Client: The target is Escherichia coli O6:H1 tRNA-specific adenosine deaminase: MSEVEFSHEYWMRHAMTLAKRAWDEREVPVGAVLVHNNRVIGEGWNRPIGRHDPTAHAEIMALRQGGLVMQNYRLIDATLYVTLEPCVMCAGAMIHSRIGRVVFGARDAKTGAAGSLMDVLHHPGMNHRVEITEGILADECAALLSDFFRMRRQEIKAQKKAQSSTD

The starting nanobody is: QVQLQESGGGLVQAGGSLRLSCAASGSISNLDYLGWYRQAPGKEREFVAAILNGYITIYRDSVKGRFTISRDNAKNTVYLQMNSLKPEDTAVYYCAAYWDSRGLFYTYWGQGTQVTVSS

Where do they meet?

Consultant: All structures and outcomes here are computed, not measured. Numbering is sequential along each chain, not an antibody scheme. The binder's CDR1 and CDR3 offer aspartates to target Arg47, Arg51 and Arg64, and aromatic rings to target Leu68 and Val69, helped by the framework. CDR2 lies against target Glu43, Trp45 and Gln65. Each variant is compared with the parent sequence, the best design so far.

Client: What do Asn53 to Gln and Tyr98 to Pro do to the strength of the complex?

Consultant: They are predicted to weaken it greatly. Asn53 in CDR2 hydrogen-bonds to target Glu43 and Gln65, and Tyr98 in CDR3 rests on target Arg64 and Leu68. The variant has no reliable placement; proline may distort CDR3, but either mutation could be responsible.

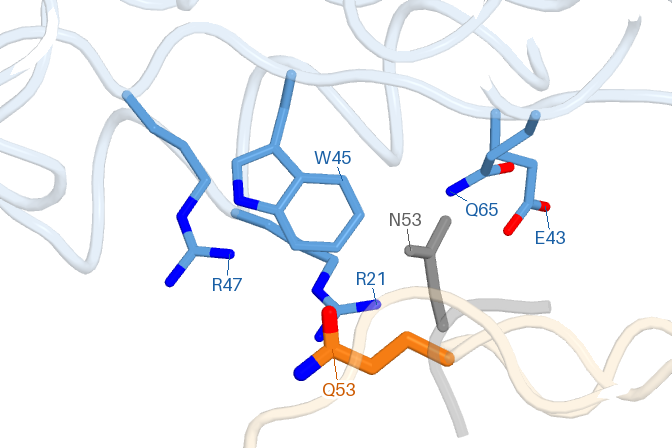
Asn53 to Gln near target Glu43 and Gln65, with the old side chain gray, the new orange and target residues blue. Each close-up shows one of several predicted models, with close polar atoms joined by dashes; a bond that most other predictions lack is treated as absent in the text.

Client: If the parent sequence acquires Asp32 to Gln and Leu52 to Tyr, which way does binding move?

Consultant: Sharply downward, by prediction, with no dependable pose. Glutamine lacks the charge behind Asp32's salt bridges to target Arg47 and Arg51, and tyrosine may be too bulky where Leu52 meets target Gln65.

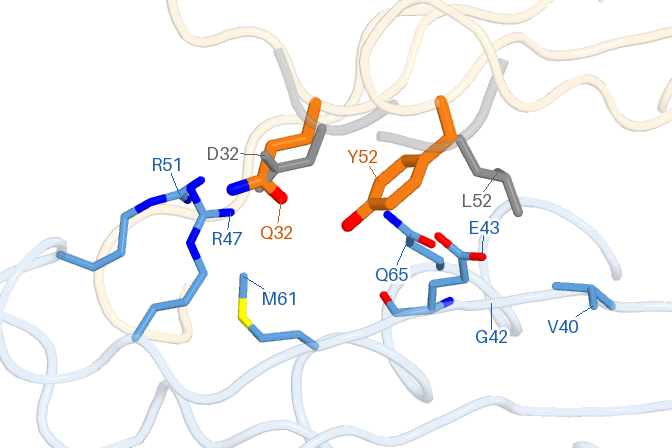
Asp32 to Gln and Leu52 to Tyr, overlaid on the earlier pose near target Arg47, Arg51 and Gln65.

Client: Would Tyr33 to Asn, Leu52 to Asp and Asp100 to Arg compromise the binder's hold?

Consultant: Yes, severely, in the prediction, and its placement becomes uncertain. Tyr33's cover of target Leu68 and Val69 is probably lost, while arginine would bring like charge to Asp100's partners, target Arg51 and Arg64.

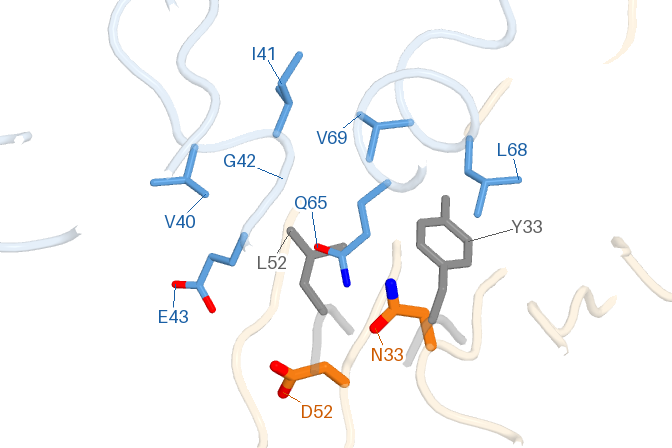
Tyr33 to Asn and Leu52 to Asp, overlaid on the earlier pose near target Glu43, Gln65 and Leu68.

Client: Predict the effect of Arg102 to Gly on complex formation.

Consultant: It is predicted to be favoured, and Gly102 joins the parent sequence. Arg102 in CDR3 only grazes target Arg51; glycine grazes target Arg51 and His52. These contacts explain little, though removing a positive charge near an arginine may help.

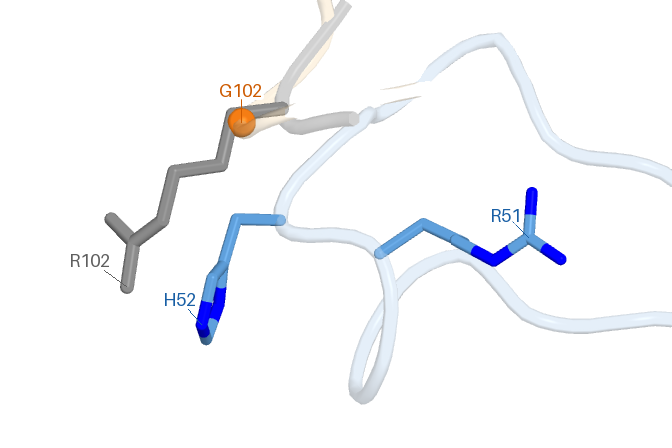
Arg102 to Gly beside target Arg51 and His52.

Client: Rate Ile56 to Thr with Tyr98 to Phe: helps, hurts, or neutral?

Consultant: Helps greatly, as modelled, and both are kept. Thr56 in CDR2 retains the packing against target Glu43 and adds a hydrogen bond, although binder Asn53 and Tyr55 lose theirs to that side chain. Phe98 covers target Leu68 as tyrosine does. The new bond is a plausible cause, but neither mutation is tested alone.

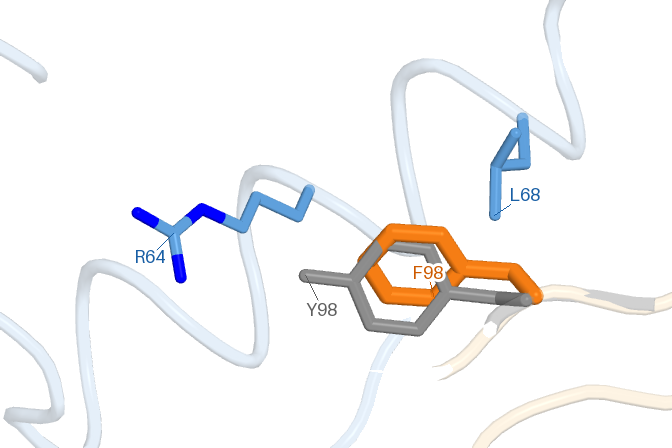
Tyr98 to Phe beside target Arg64 and Leu68.

Client: Is the Asn53 to Ser variant a weaker or stronger partner?

Consultant: Weaker, the prediction suggests. Serine keeps the contacts with target Trp45, Gln65 and the Glu43 backbone, but its neighbours shift: binder Leu52 leaves target Gln65, and binder Tyr55 leaves target Arg21. The shorter side chain may seat the loop less well.

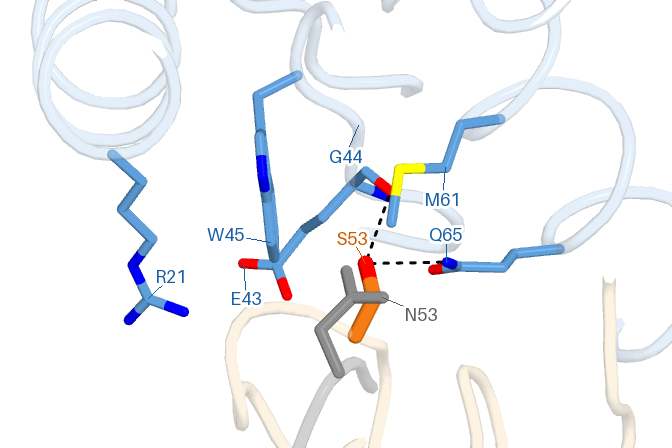
Asn53 to Ser among target Glu43, Trp45 and Gln65.

Client: What do Gly54 to Thr and Asp100 to Phe do to the complex?

Consultant: They weaken it, by prediction. Unlike glycine, Thr54 reaches target Arg21, Glu43 and Trp45, while Phe100 trades the salt bridge with target Arg51 for packing against target Met61 and Arg64. Binder Asn53 loses its hold on target Trp45 and the Glu43 backbone, so the losses may outweigh the gains.

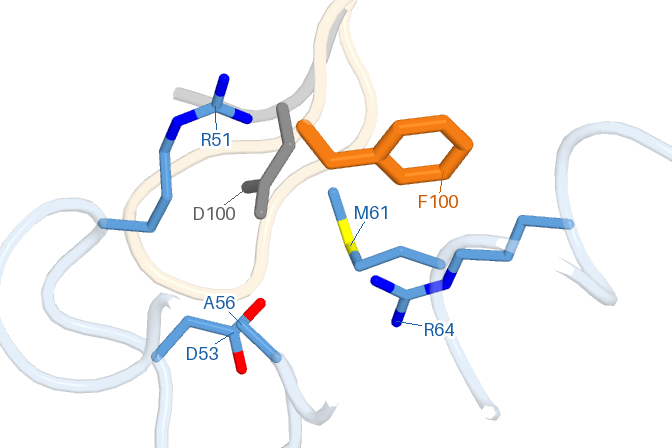
Asp100 to Phe among target Arg51, Met61 and Arg64.

Client: With Asp32 to Ser, Tyr55 to Met and Asp100 to His, where would binding go?

Consultant: Far downward, it is predicted, leaving no trustworthy pose. Both aspartates that pair with target Arg51 disappear, as does the ring against target Arg21, probably leaving those arginines poorly matched.

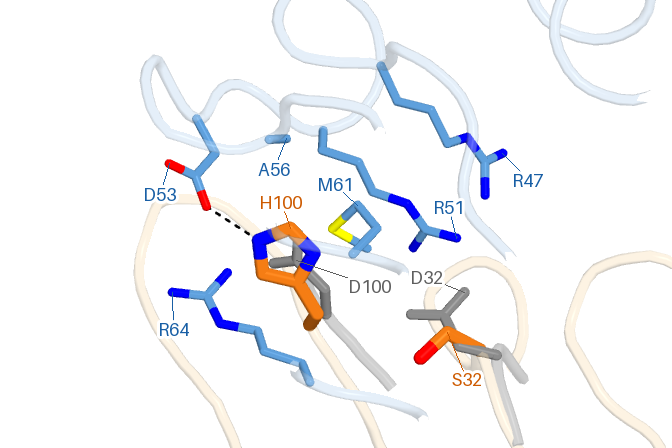
Asp32 to Ser and Asp100 to His near target Arg47, Arg51 and Asp53.

Client: Would Tyr33 to Met loosen the hold?

Consultant: Unlikely; the predicted hold stays about the same, so the parent sequence stands. In CDR1, methionine keeps tyrosine's contact with target Leu68 but not Val69, and binder Phe105 now reaches that leucine too. A flexible hydrophobic side chain seems adequate here.

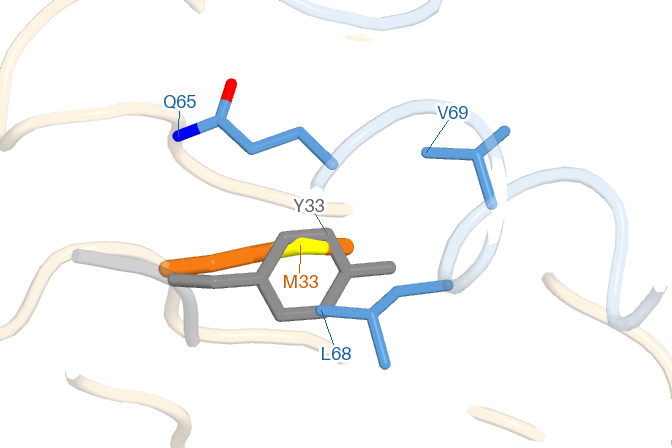
Tyr33 to Met beside target Gln65, Leu68 and Val69.

Client: How should Asp100 to Tyr affect complex formation?

Consultant: It is predicted to leave it essentially unaffected, and is not kept. The ring lies against target Arg51, Asp53, Ala56 and Met61. That packing, plus relief from like charge near target Asp53, may offset the lost salt bridge.

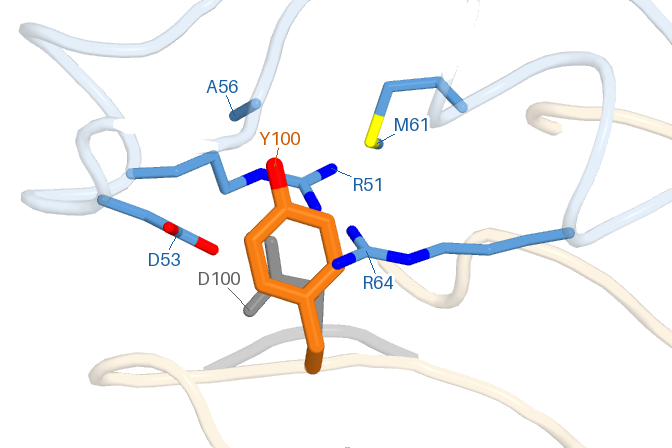
Asp100 to Tyr among target Arg51, Asp53, Ala56 and Met61.

Client: Does Tyr33 to Phe help, hurt, or neither?

Consultant: Neither, as computed, so tyrosine stays. Phenylalanine still covers target Leu68 and Val69 and also touches Gln65, suggesting that the hydroxyl is dispensable.

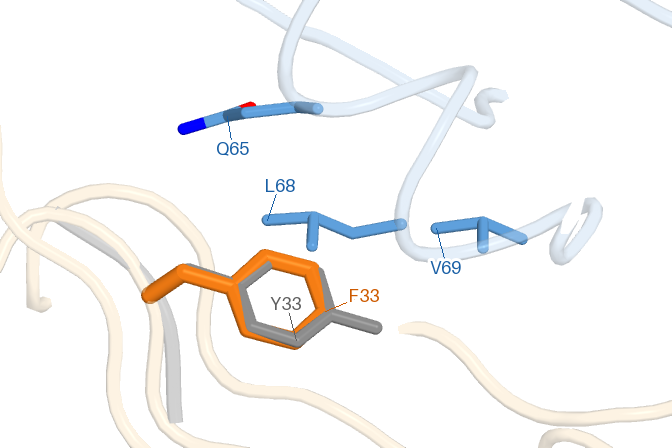
Tyr33 to Phe beside target Gln65, Leu68 and Val69.

Client: Do Asp32 to His, Leu52 to Tyr and Tyr55 to Trp make a weaker or stronger partner?

Consultant: A much weaker one, by prediction, without a credible placement. Leu52 fits against target Gly42, Glu43 and Gln65, and Tyr55 against target Arg21, so larger rings may crowd the site. Histidine probably also forfeits the salt bridge to target Arg51.

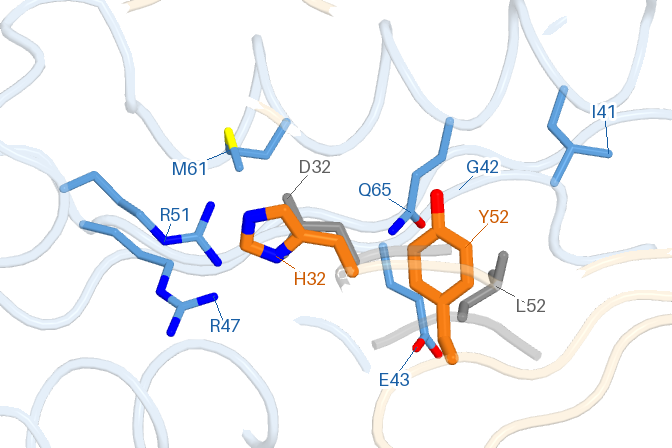
Asp32 to His and Leu52 to Tyr, overlaid on the earlier pose near target Glu43, Arg51 and Gln65.

Client: What does Tyr55 to Gln do to the complex's strength?

Consultant: It is predicted to weaken it greatly. Tyrosine lies against target Arg21, whereas glutamine only brushes target Arg21 and Glu43. An aromatic face suits arginine's flat, charged group, and a new backbone hydrogen bond from binder Gly54 to that arginine apparently cannot compensate.

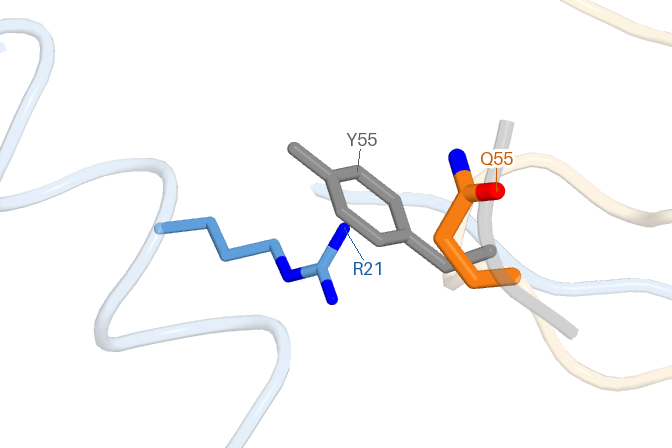
Tyr55 to Gln beside target Arg21.

Client: Suppose the parent sequence gains Asn53 to Val and Gly103 to Lys. Which way does binding move?

Consultant: Steeply downward, as modelled. Valine touches target Glu43, Trp45, Met61 and Gln65 but makes none of asparagine's hydrogen bonds. Gly103 skims target Arg51 and Asp53, while lysine finds no lasting partner. Lost bonds or the added charge could be responsible.

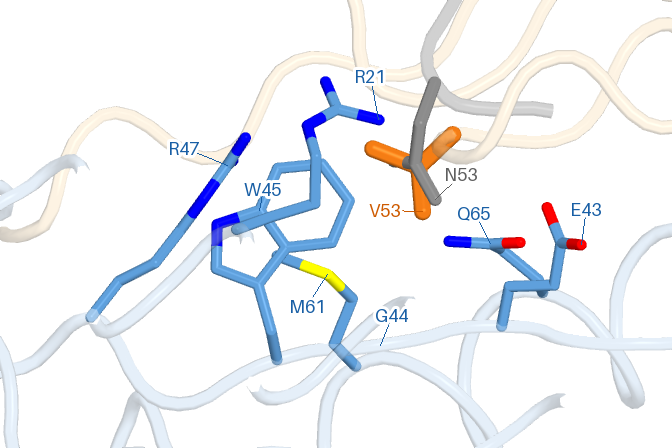
Asn53 to Val among target Glu43, Trp45, Met61 and Gln65.

Client: Would Tyr33 to Arg, Asp100 to Leu and Gly102 to Ser compromise the hold?

Consultant: Yes, badly, the prediction says, and no pose is convincing. Arginine would put charge against hydrophobic target Leu68 and Val69, and the other two mutations alter CDR3 beside target Arg51. Their shares cannot be separated.

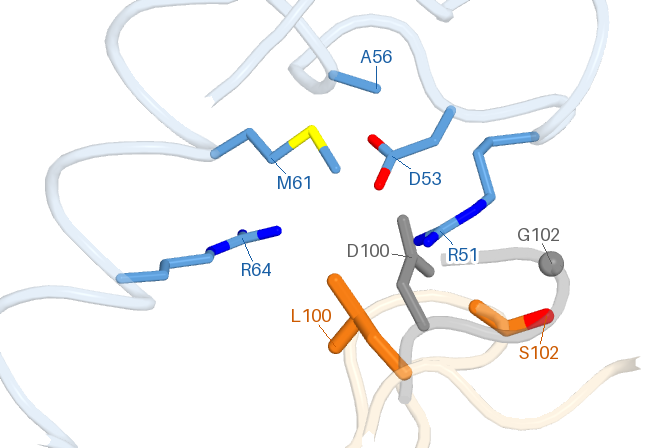
Asp100 to Leu and Gly102 to Ser near target Arg51, Asp53 and Met61.

Client: What is the forecast for Tyr33 to Val, Tyr55 to Gln and Phe98 to Val?

Consultant: Complex formation is predicted to be strongly disfavoured. Val33 reaches target Gln65 instead of Leu68 and Val69, while Val98 still touches that leucine. Gln55 hydrogen-bonds to target Arg21 here, yet it is costly on its own and may explain much of the loss.

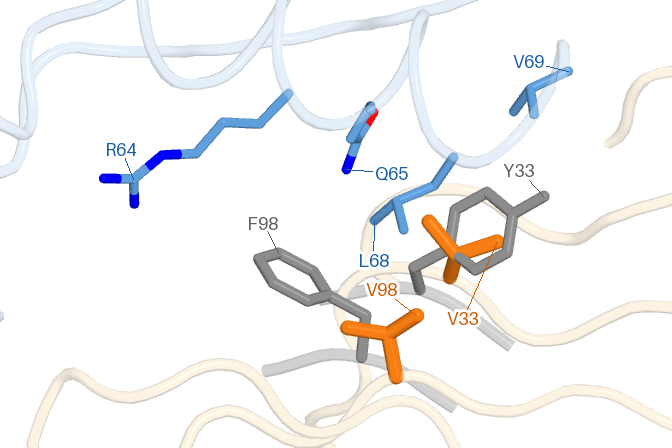
Tyr33 to Val and Phe98 to Val near target Gln65, Leu68 and Val69.

Client: How do you rate Phe105 to Met?

Consultant: Neutral, by prediction, and it is not kept. Either side chain rests on target Arg64, so this CDR3 contact seems not to need a ring.

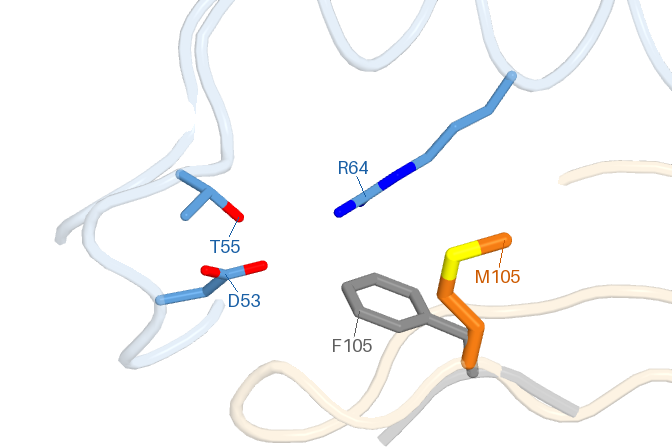
Phe105 to Met near target Asp53, Thr55 and Arg64.

Client: Is the variant with Tyr33 to Met, Gly54 to Thr and Asp100 to Phe weaker or stronger?

Consultant: Stronger, it appears from the prediction, and all three are kept. Met33 covers target Gln65 as well as Leu68 and Val69. Thr54 adds a hydrogen bond to target Glu43, and Phe100 exchanges a salt bridge for packing against target Met61, Arg64 and Leu68. The framework also gains backbone hydrogen bonds to target Gln71. Met33 alone is neutral and the other two together are unfavourable, so the gain depends on the combination. Perhaps methionine lets Phe100 settle against target Leu68.

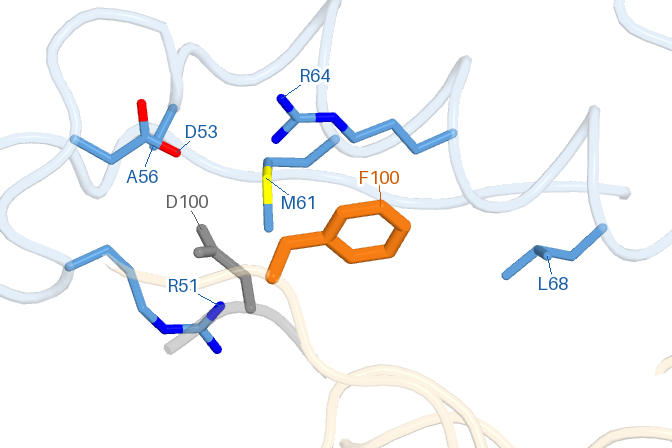
Asp100 to Phe among target Arg51, Met61, Arg64 and Leu68.

Client: Which design is best overall?

Consultant: That one, with Met33, Thr54, Thr56, Phe98, Phe100 and Gly102, is predicted to bind far better than the start: QVQLQESGGGLVQAGGSLRLSCAASGSISNLDMLGWYRQAPGKEREFVAAILNTYTTIYRDSVKGRFTISRDNAKNTVYLQMNSLKPEDTAVYYCAAFWFSGGLFYTYWGQGTQVTVSS

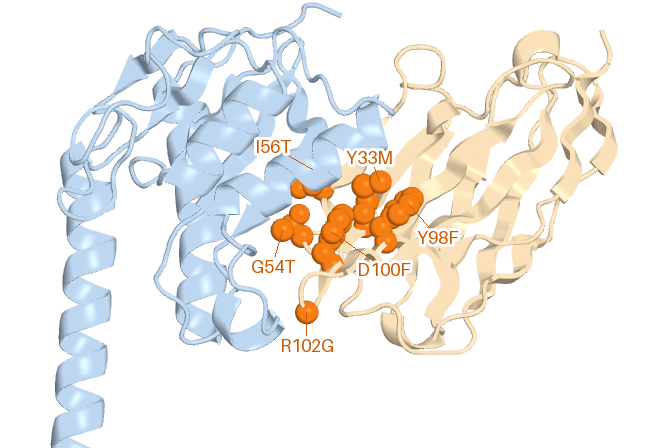
The final complex, with the target pale blue, the binder pale orange and side chains that differ from the start as orange spheres.

Client: What does this target want from a binder?

Consultant: The predictions favour hydrophobic cover around target Leu68 and Val69, supplied by binder positions 33, 47, 98 and, in the Met33 and Thr54 combination, Phe100. Around target Glu43 they favour small hydrogen-bonding side chains, Thr56 and Thr54, although each gains only alongside other mutations. They also favour keeping Asn53 and aromatic Tyr55, and glycine over arginine at 102.

Asp32, facing target Arg47 and Arg51, and Leu52 look worth preserving, though neither is mutated alone. With the same caveat, the predictions discourage positive charge at binder positions 33, 100 and 103, and proline or valine at 98. They also favour judging mutations together, since added contacts may pay off only when their neighbours fit.